Side-chain edits in a nanobody designed against glutaredoxin

The target is glutaredoxin, with the sequence: MTQNDVMIYSLSTCSHCKSTKRLLNECSVAYDFVDVDLTTGDERKAILDDIKKINPNCTFPTIKINDRVIVGYKEQEIREALGIS

The starting nanobody has the sequence: QVQLQESGGGLVQPGGSLRLSCAASGLFYLIKIYGWFRQAPGKEREFVAMIDRRTGTTDYADSVKGRFTISRDNGKNTVYLQMDSLKPEDTAVYYCAAQRSTLDGSSDVSEYDSWGQGTQVTVSS

Modelled complex:
Amino acid sequence: MTQNDVMIYSLSTCSHCKSTKRLLNECSVAYDFVDVDLTTGDERKAILDDIKKINPNCTFPTIKINDRVIVGYKEQEIREALGIS
Amino acid sequence: QVQLQESGGGLVQPGGSLRLSCAASGLFYLIKIYGWFRQAPGKEREFVAMIDRRTGTTDYADSVKGRFTISRDNGKNTVYLQMDSLKPEDTAVYYCAAQRSTLDGSSDVSEYDSWGQGTQVTVSS
Repeated sequence: MTQNDVMIYSLSTCSHCKSTKRLLNECSVAYDFVDVDLTTGDERKAILDDIKKINPNCTFPTIKINDRVIVGYKEQEIREALGIS
Repeated sequence: QVQLQESGGGLVQPGGSLRLSCAASGLFYLIKIYGWFRQAPGKEREFVAMIDRRTGTTDYADSVKGRFTISRDNGKNTVYLQMDSLKPEDTAVYYCAAQRSTLDGSSDVSEYDSWGQGTQVTVSS
């Protein structure tokens, strides 16, 4: 079983963000996430700053799998980064 | 990574009060549970208090209930431990800890994946 460091920067109302979570759940892949639209103040600012470091356009979802960054719901790229078919 | 830094320890007389602070940085927004633990010389690290970062739900070790209060200020990414009615038995190094896993009421040291360096609290006359 491959251990991956998976982070999803998402919006709670974003369909592509939901699709990403669903794919990972169906594949039994552990991940961290944050719904940025449900945060405020300094927490939101810190999250947005972190996103811009890996995705300057700050669009959602922004997915980090180990050192690889995937912008948007790209099922095949996500599977490849996780080492699954 | 989550980084945690404690402050506020010191020397106090029995019956006195101290307020410990723990500042979170790095990926602090992934924290689910903040915890305070303590370790007296020659003893194992023991649970003191926890707070759910999102809901504010708290739990305490029986030995500190009514005397200690855990709280957090999400605007400052800081968790606090207000310690009142201090006793010599409270003398220990106090550690801030954080847990990214779900869930509830964890008092087990092994459930916490991020730790501070510790701050000394000494209660003596």

All structures here are model-generated, and all binding effects are predicted from them rather than measured.

Step 1. Under Y29A and L30R, predicted binding is severely impaired. In the starting binder's CDR1, Tyr29 hydrogen-bonds to target Tyr9 and Asp50 and packs against them and Val34, Glu43 and Ile47, while binder Leu30 rests on target Met7 and Asp32. The variant cannot be placed reliably. Removing the ring and putting a charge beside methionine are both plausible causes. The starting design remains the baseline.

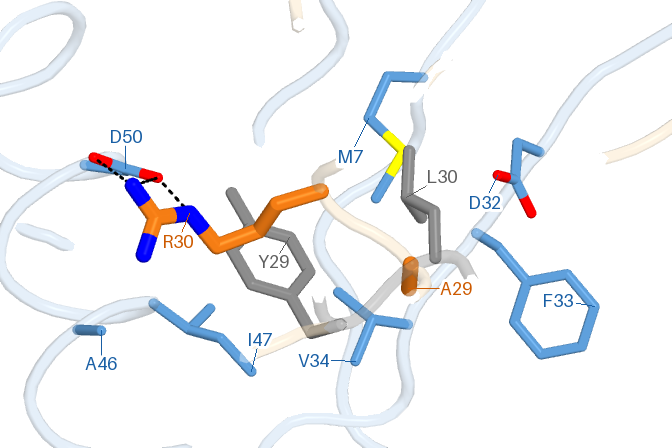
Y29A and L30R, with old side chains in gray, new ones in orange and target residues, including Met7, Val34 and Asp50, in blue. Dashes in these pictures mark polar contacts in a single prediction; the text goes by what most predictions agree on, which may be fewer bonds.

Step 2. The Y29I variant is predicted to bind worse and is set aside. Its position on the target is uncertain. Isoleucine is hydrophobic but has neither tyrosine's flat ring nor a hydroxyl to offer target Tyr9 and Asp50, which suggests that hydrophobicity alone is not enough here.

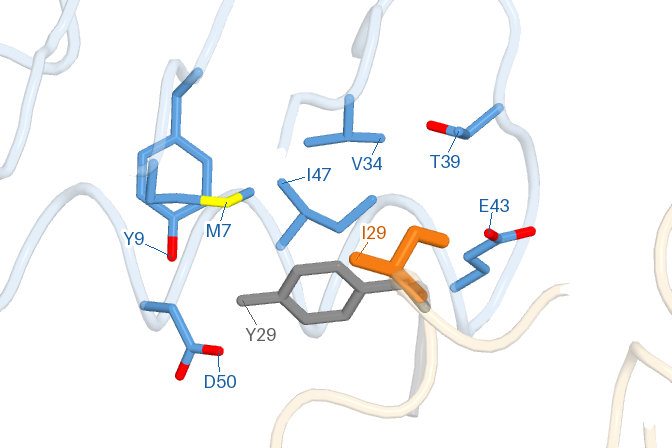
Y29I laid onto the earlier design's pose, with target residues including Tyr9, Ile47 and Asp50.

Step 3. For L30I with T102S, the likely result is better binding. Binder Ile30 keeps leucine's contacts with target Met7 and Asp32, and binder Tyr29 now also reaches Met7. Position 102, in CDR3, makes no lasting contact before or after. The differently branched isoleucine may help CDR1 settle, although neither edit is tested alone. Both enter the baseline.

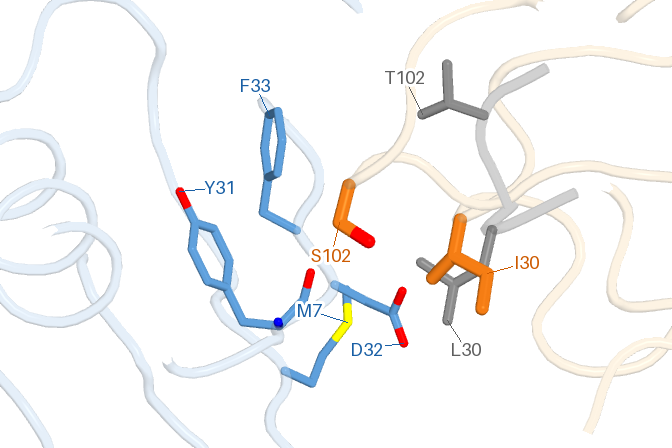
L30I and T102S with target Met7, Tyr31, Asp32 and Phe33.

Step 4. Under I30D and S102F, modelled binding is greatly weakened, and the baseline stands. No dependable binding geometry emerges. Aspartate would bring a negative charge to where binder Ile30 touches nonpolar Met7 and acidic Asp32 of the target, a probable mismatch, though the bulky phenylalanine may also interfere.

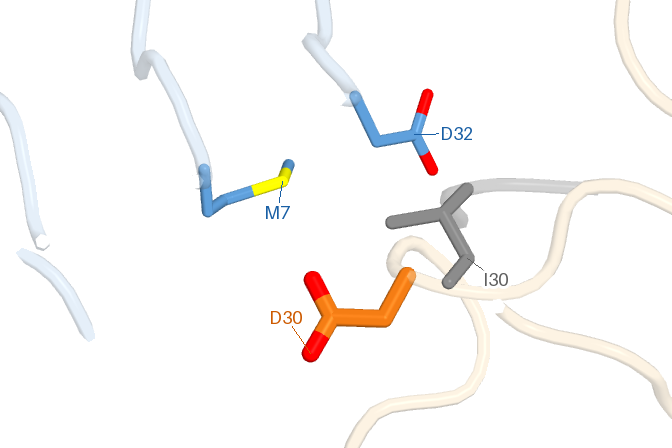
I30D with target Met7 and Asp32.

Step 5. The variant carrying R100I and S101T is expected to bind far worse and is dropped. In the baseline's CDR3, Arg100 forms a salt bridge with target Asp32, whereas Ser101 has no regular partner. The variant has no trustworthy placement. Loss of the charge pair is the simpler explanation, but the edits are not separated.

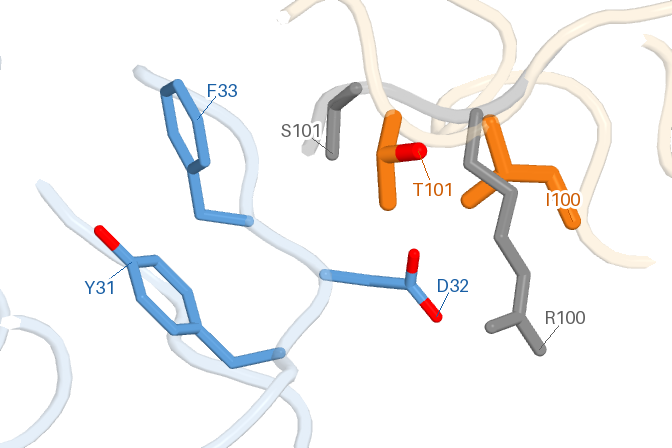
R100I and S101T laid onto the earlier design's pose, with target Tyr31, Asp32 and Phe33.

Step 6. For R53K, the prediction is better binding, and the edit joins the baseline. At this CDR2 position, arginine and lysine each form a salt bridge with Glu43, on a target helix. Lysine's smaller charged group may fit more comfortably, but the contacts themselves do not explain the gain.

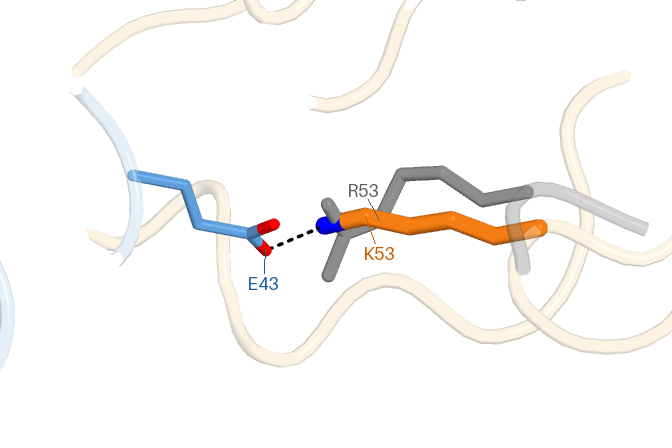
R53K with target Glu43.

Step 7. Under R54F, computed binding is impaired, so the edit is not kept. In the current baseline, Arg54 of CDR2 also pairs with target Glu43. Phenylalanine cannot form that salt bridge and finds no stable contact in exchange, which probably accounts for the decline.

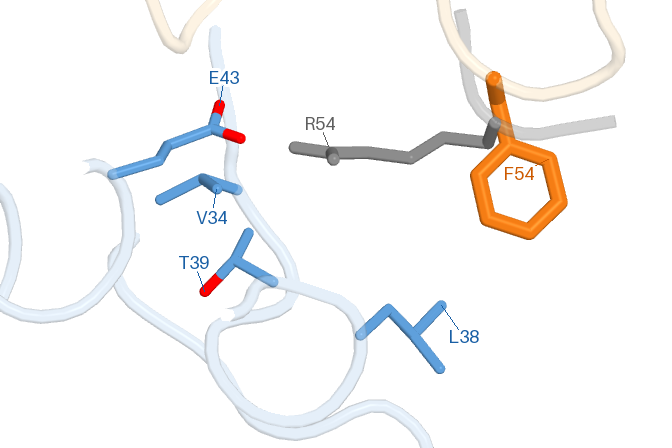
R54F with target Val34, Leu38, Thr39 and Glu43.

Step 8. The variant with I33V and K53R is predicted to bind worse, leaving the baseline unchanged. Binder position 33 has no consistent target contact in either form, and Arg53 retains the bridge to target Glu43. Binder Ser101 even gains a hydrogen bond to the backbone of target Phe33. The decline agrees with the preference for lysine in step 6, although valine could contribute indirectly.

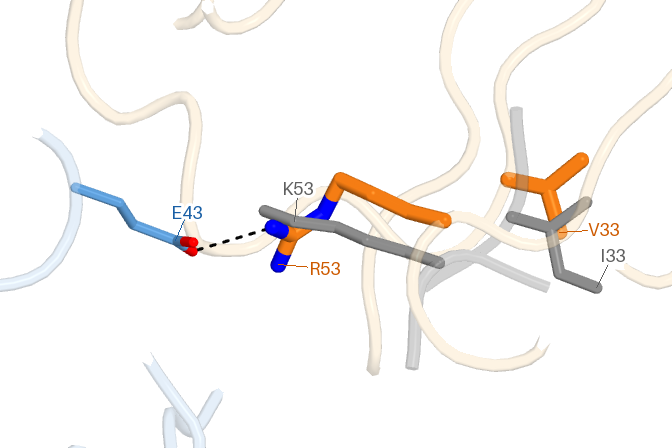
I33V and K53R with target Glu43.

Step 9. For F28V with Y29F, the likely result is much worse binding, and neither is retained. The baseline's Phe28 lies against target Glu43 and Ala46; the variant's contacts cannot be assigned with confidence. Phenylalanine at binder position 29 preserves the ring but lacks the hydroxyl for bonding to target Tyr9 and Asp50. That loss may matter most, though shrinking residue 28 confounds the comparison.

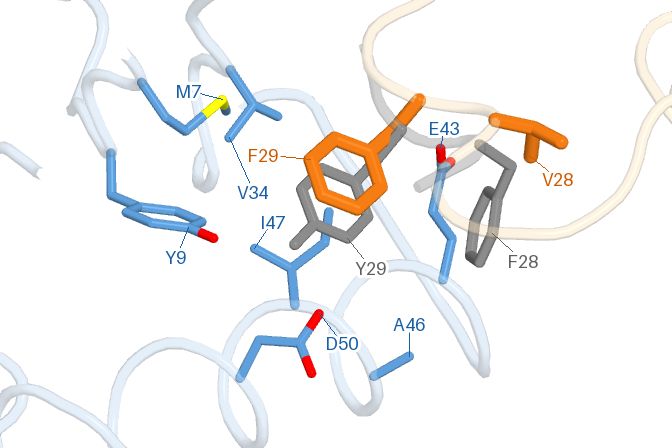
F28V and Y29F with target residues including Tyr9, Glu43, Ala46 and Asp50.

Step 10. Under R54K, predicted binding is impaired, and the baseline keeps Arg54. Lysine conserves the charge, yet the salt bridge to target Glu43 disappears and nothing replaces it. Arginine's longer reach or broader charged group may be responsible. The same exchange thus has opposite predicted effects at neighbouring binder positions 53 and 54.

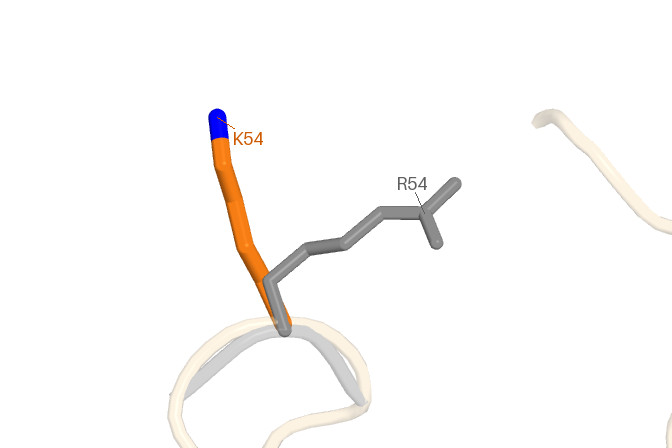
R54K with the old binder laid onto the new pose and no target residue close enough to draw.

Step 11. The variant combining Y29H and K32Y is expected to bind far worse and is discarded. It has no well-defined arrangement on the target. Histidine is smaller and more polar than binder Tyr29 and may reproduce neither its packing nor its hydrogen bonds. The other edit replaces Lys32 of CDR1, which lies against target Phe33, so either could be at fault.

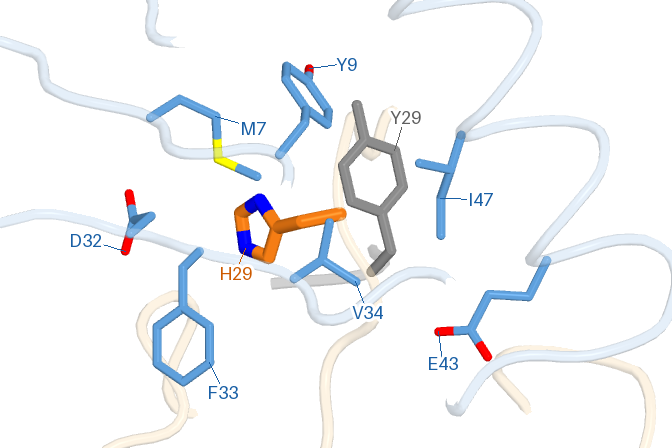
Y29H laid onto the earlier design's pose, with target residues including Met7, Tyr9, Val34 and Ile47.

Step 12. For K32L with R100Y, much weaker binding is predicted, and the baseline holds. Binder Lys32 normally touches target Phe33, and binder Arg100 both packs against target Asp32 and pairs with its charge. The variant yields no reliable complex. As in step 5, removing positive charge near this aspartate is a plausible but unisolated cause.

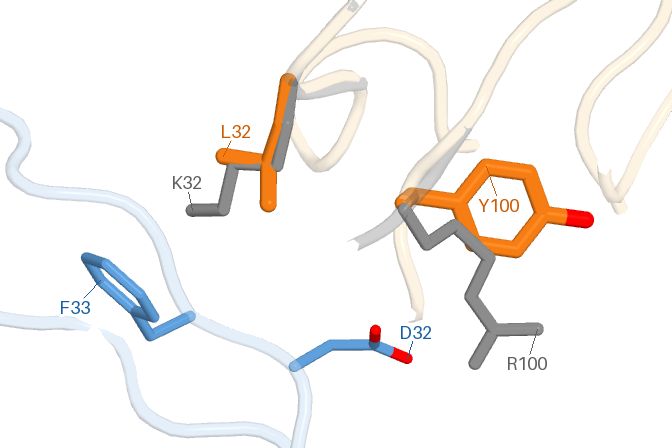
K32L and R100Y laid onto the earlier design's pose, with target Asp32 and Phe33.

Step 13. Under F28A and R54Y, modelled binding is reduced, and both edits are left behind. Binder Ala28 loses the ring's contacts with target Glu43 and Ala46, while binder Tyr54 trades the Glu43 salt bridge for packing against target Leu38. The new contact apparently does not compensate. Because replacing Arg54 alone is already unfavorable, this says little about Phe28.

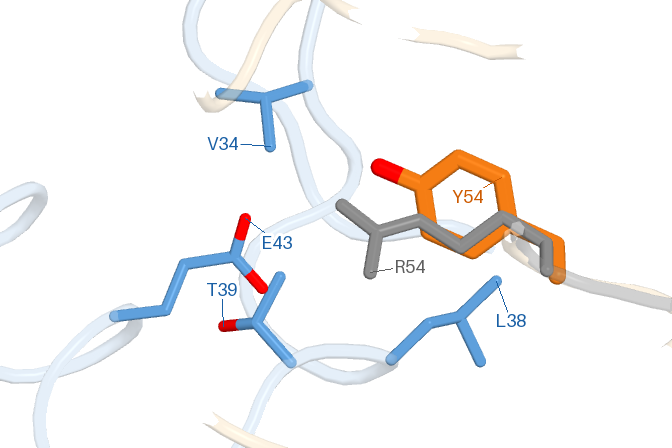
R54Y with target Val34, Leu38, Thr39 and Glu43.

Step 14. The variant with R54L and R100A is computed to bind far worse and is not carried forward. These edits remove the binder arginines that pair with target Glu43 and Asp32, respectively, and the nanobody's placement becomes uncertain. Losing charge complementarity at the target's helix and strand together may explain the size of the drop.

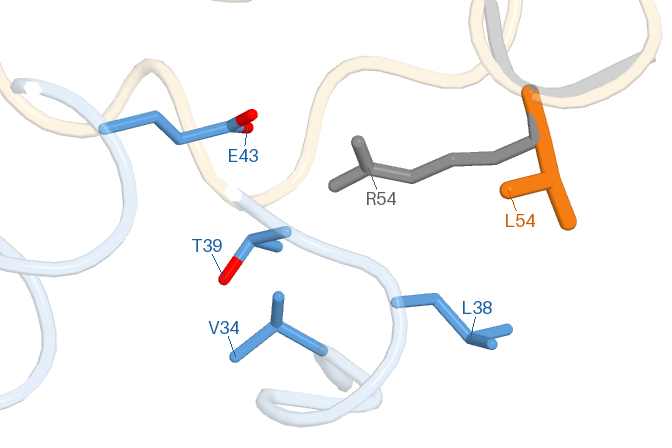
R54L laid onto the earlier design's pose, with target Val34, Leu38, Thr39 and Glu43.

Step 15. For Y29R with R100Y, the expectation is much poorer binding, so the baseline is retained. No credible new contacts can be read from the model. The binder's composition is unchanged, but its tyrosine leaves the partly nonpolar site around target Val34 and Ile47, and its arginine leaves target Asp32. Each chemistry presumably helps only where it meets a suitable partner.

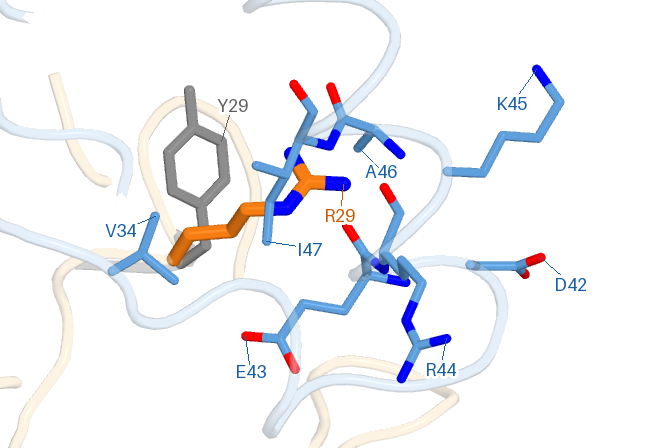
Y29R laid onto the earlier design's pose, with target residues including Val34, Glu43, Ala46 and Ile47.

Step 16. Under S101R, predicted binding is improved, and the variant becomes the baseline. Where serine has no persistent contact, binder Arg101 lies against target Ala30 and Tyr31 and forms a salt bridge with Asp32. The long side chain seems to span a gap that serine cannot, adding packing as well as charge beside the aspartate already engaged by binder Arg100.

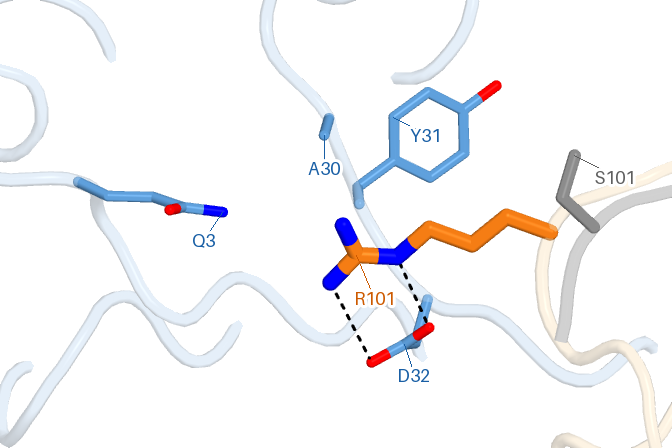
S101R with target Gln3, Ala30, Tyr31 and Asp32.

Step 17. The S107R variant is predicted to bind about as well as the baseline and is not adopted. Neither serine nor arginine at this CDR3 position engages the target steadily. The contrast with step 16 suggests that added positive charge needs an acidic partner within reach.

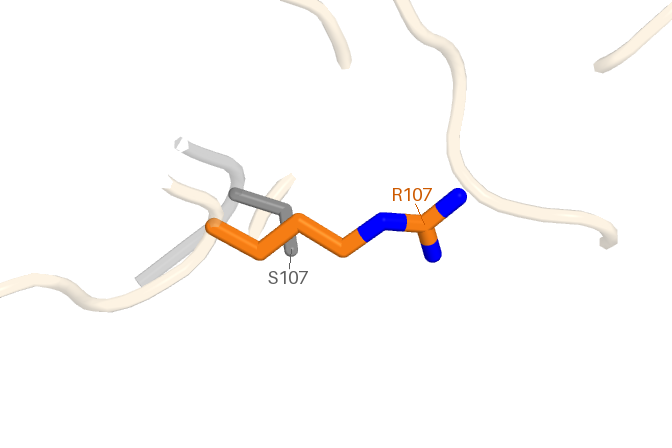
S107R, with no target residue close enough to draw.

Step 18. For F28T with L103Y, the likely result is better binding, and both pass into the baseline. In CDR3, Leu103 only grazes target Phe33, whereas Tyr103 packs against it and hydrogen-bonds to target Asp35. Binder Thr28 gives up phenylalanine's contact with target Glu43. The binder also loses the Arg54 salt bridge to Glu43, and its Tyr29 and Arg101 no longer touch target Met7 and Ala30, respectively. The new tyrosine plausibly outweighs these losses, but no variant isolates it.

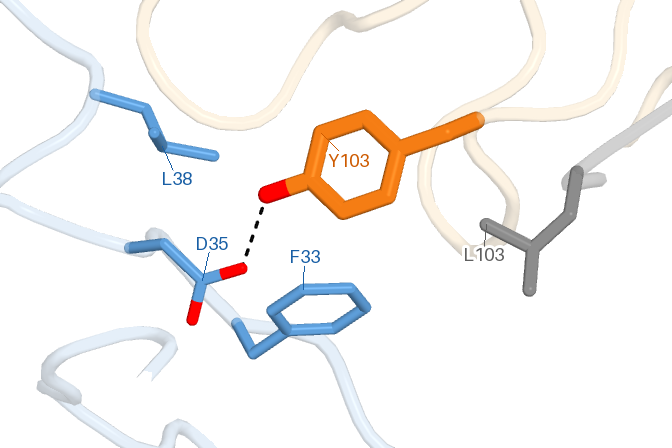
L103Y with target Phe33, Asp35 and Leu38.

Step 19. Under G105S, modelled binding is essentially preserved, and the baseline keeps glycine. This CDR3 position makes no sustained target contact with either residue, so a small polar side chain appears to be tolerated without adding anything.

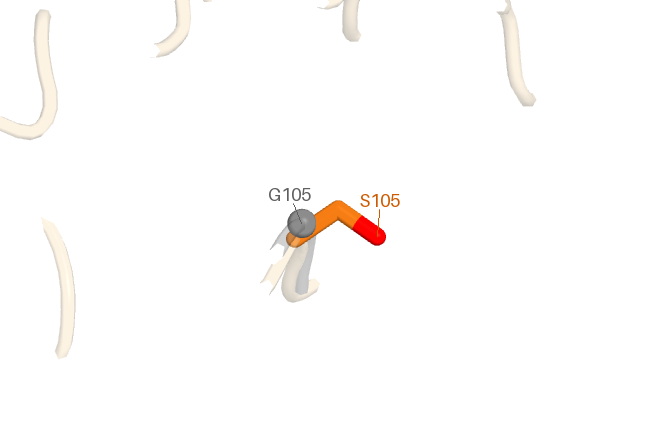
G105S, with no target residue near enough to be shown.

The best design overall is that of step 18, which carries F28T, L30I, R53K, S101R, T102S and L103Y. It is predicted to bind far better than the starting nanobody, and its interface is modelled with confidence.

Its sequence is: QVQLQESGGGLVQPGGSLRLSCAASGLTYIIKIYGWFRQAPGKEREFVAMIDKRTGTTDYADSVKGRFTISRDNGKNTVYLQMDSLKPEDTAVYYCAAQRRSYDGSSDVSEYDSWGQGTQVTVSS

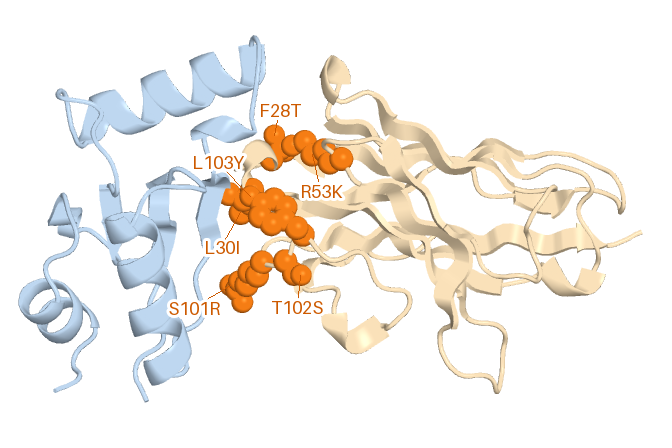
The whole final complex, with the target in pale blue, the binder in pale orange and side chains that differ from the start as orange spheres.

Taken together, the predictions favor a binder that combines aromatic packing with well-placed positive charge. In CDR1 they favor tyrosine at position 29, whose ring sits among target Tyr9, Val34, Glu43 and Ile47 and which hydrogen-bonds to Tyr9 and Asp50. Every variant replacing it fares worse, although only Y29I tests it alone. Beside it, a branched hydrophobic residue such as Ile30 suits target Met7, while binder Lys32 packs against target Phe33 and hydrogen-bonds to its backbone.

In CDR3 the predictions favor arginines at 100 and 101 facing target Asp32, with Arg101 also bonding to the backbone of target Tyr31. Tyrosine at binder position 103 offers a ring to target Phe33 and a hydrogen bond to Asp35, and in its presence position 28 need not be aromatic. In CDR2 they favor lysine at 53, paired with target Glu43, and arginine at 54. The latter outperforms its tested replacements, although its salt bridge is absent from the final model.

The changes to avoid, on this partly paired evidence, are replacing binder Tyr29, placing a charge at position 30, and removing the basic side chains at 54, 100 and possibly 32. Edits at positions that do not engage the target, such as 105 and 107, are expected to offer little.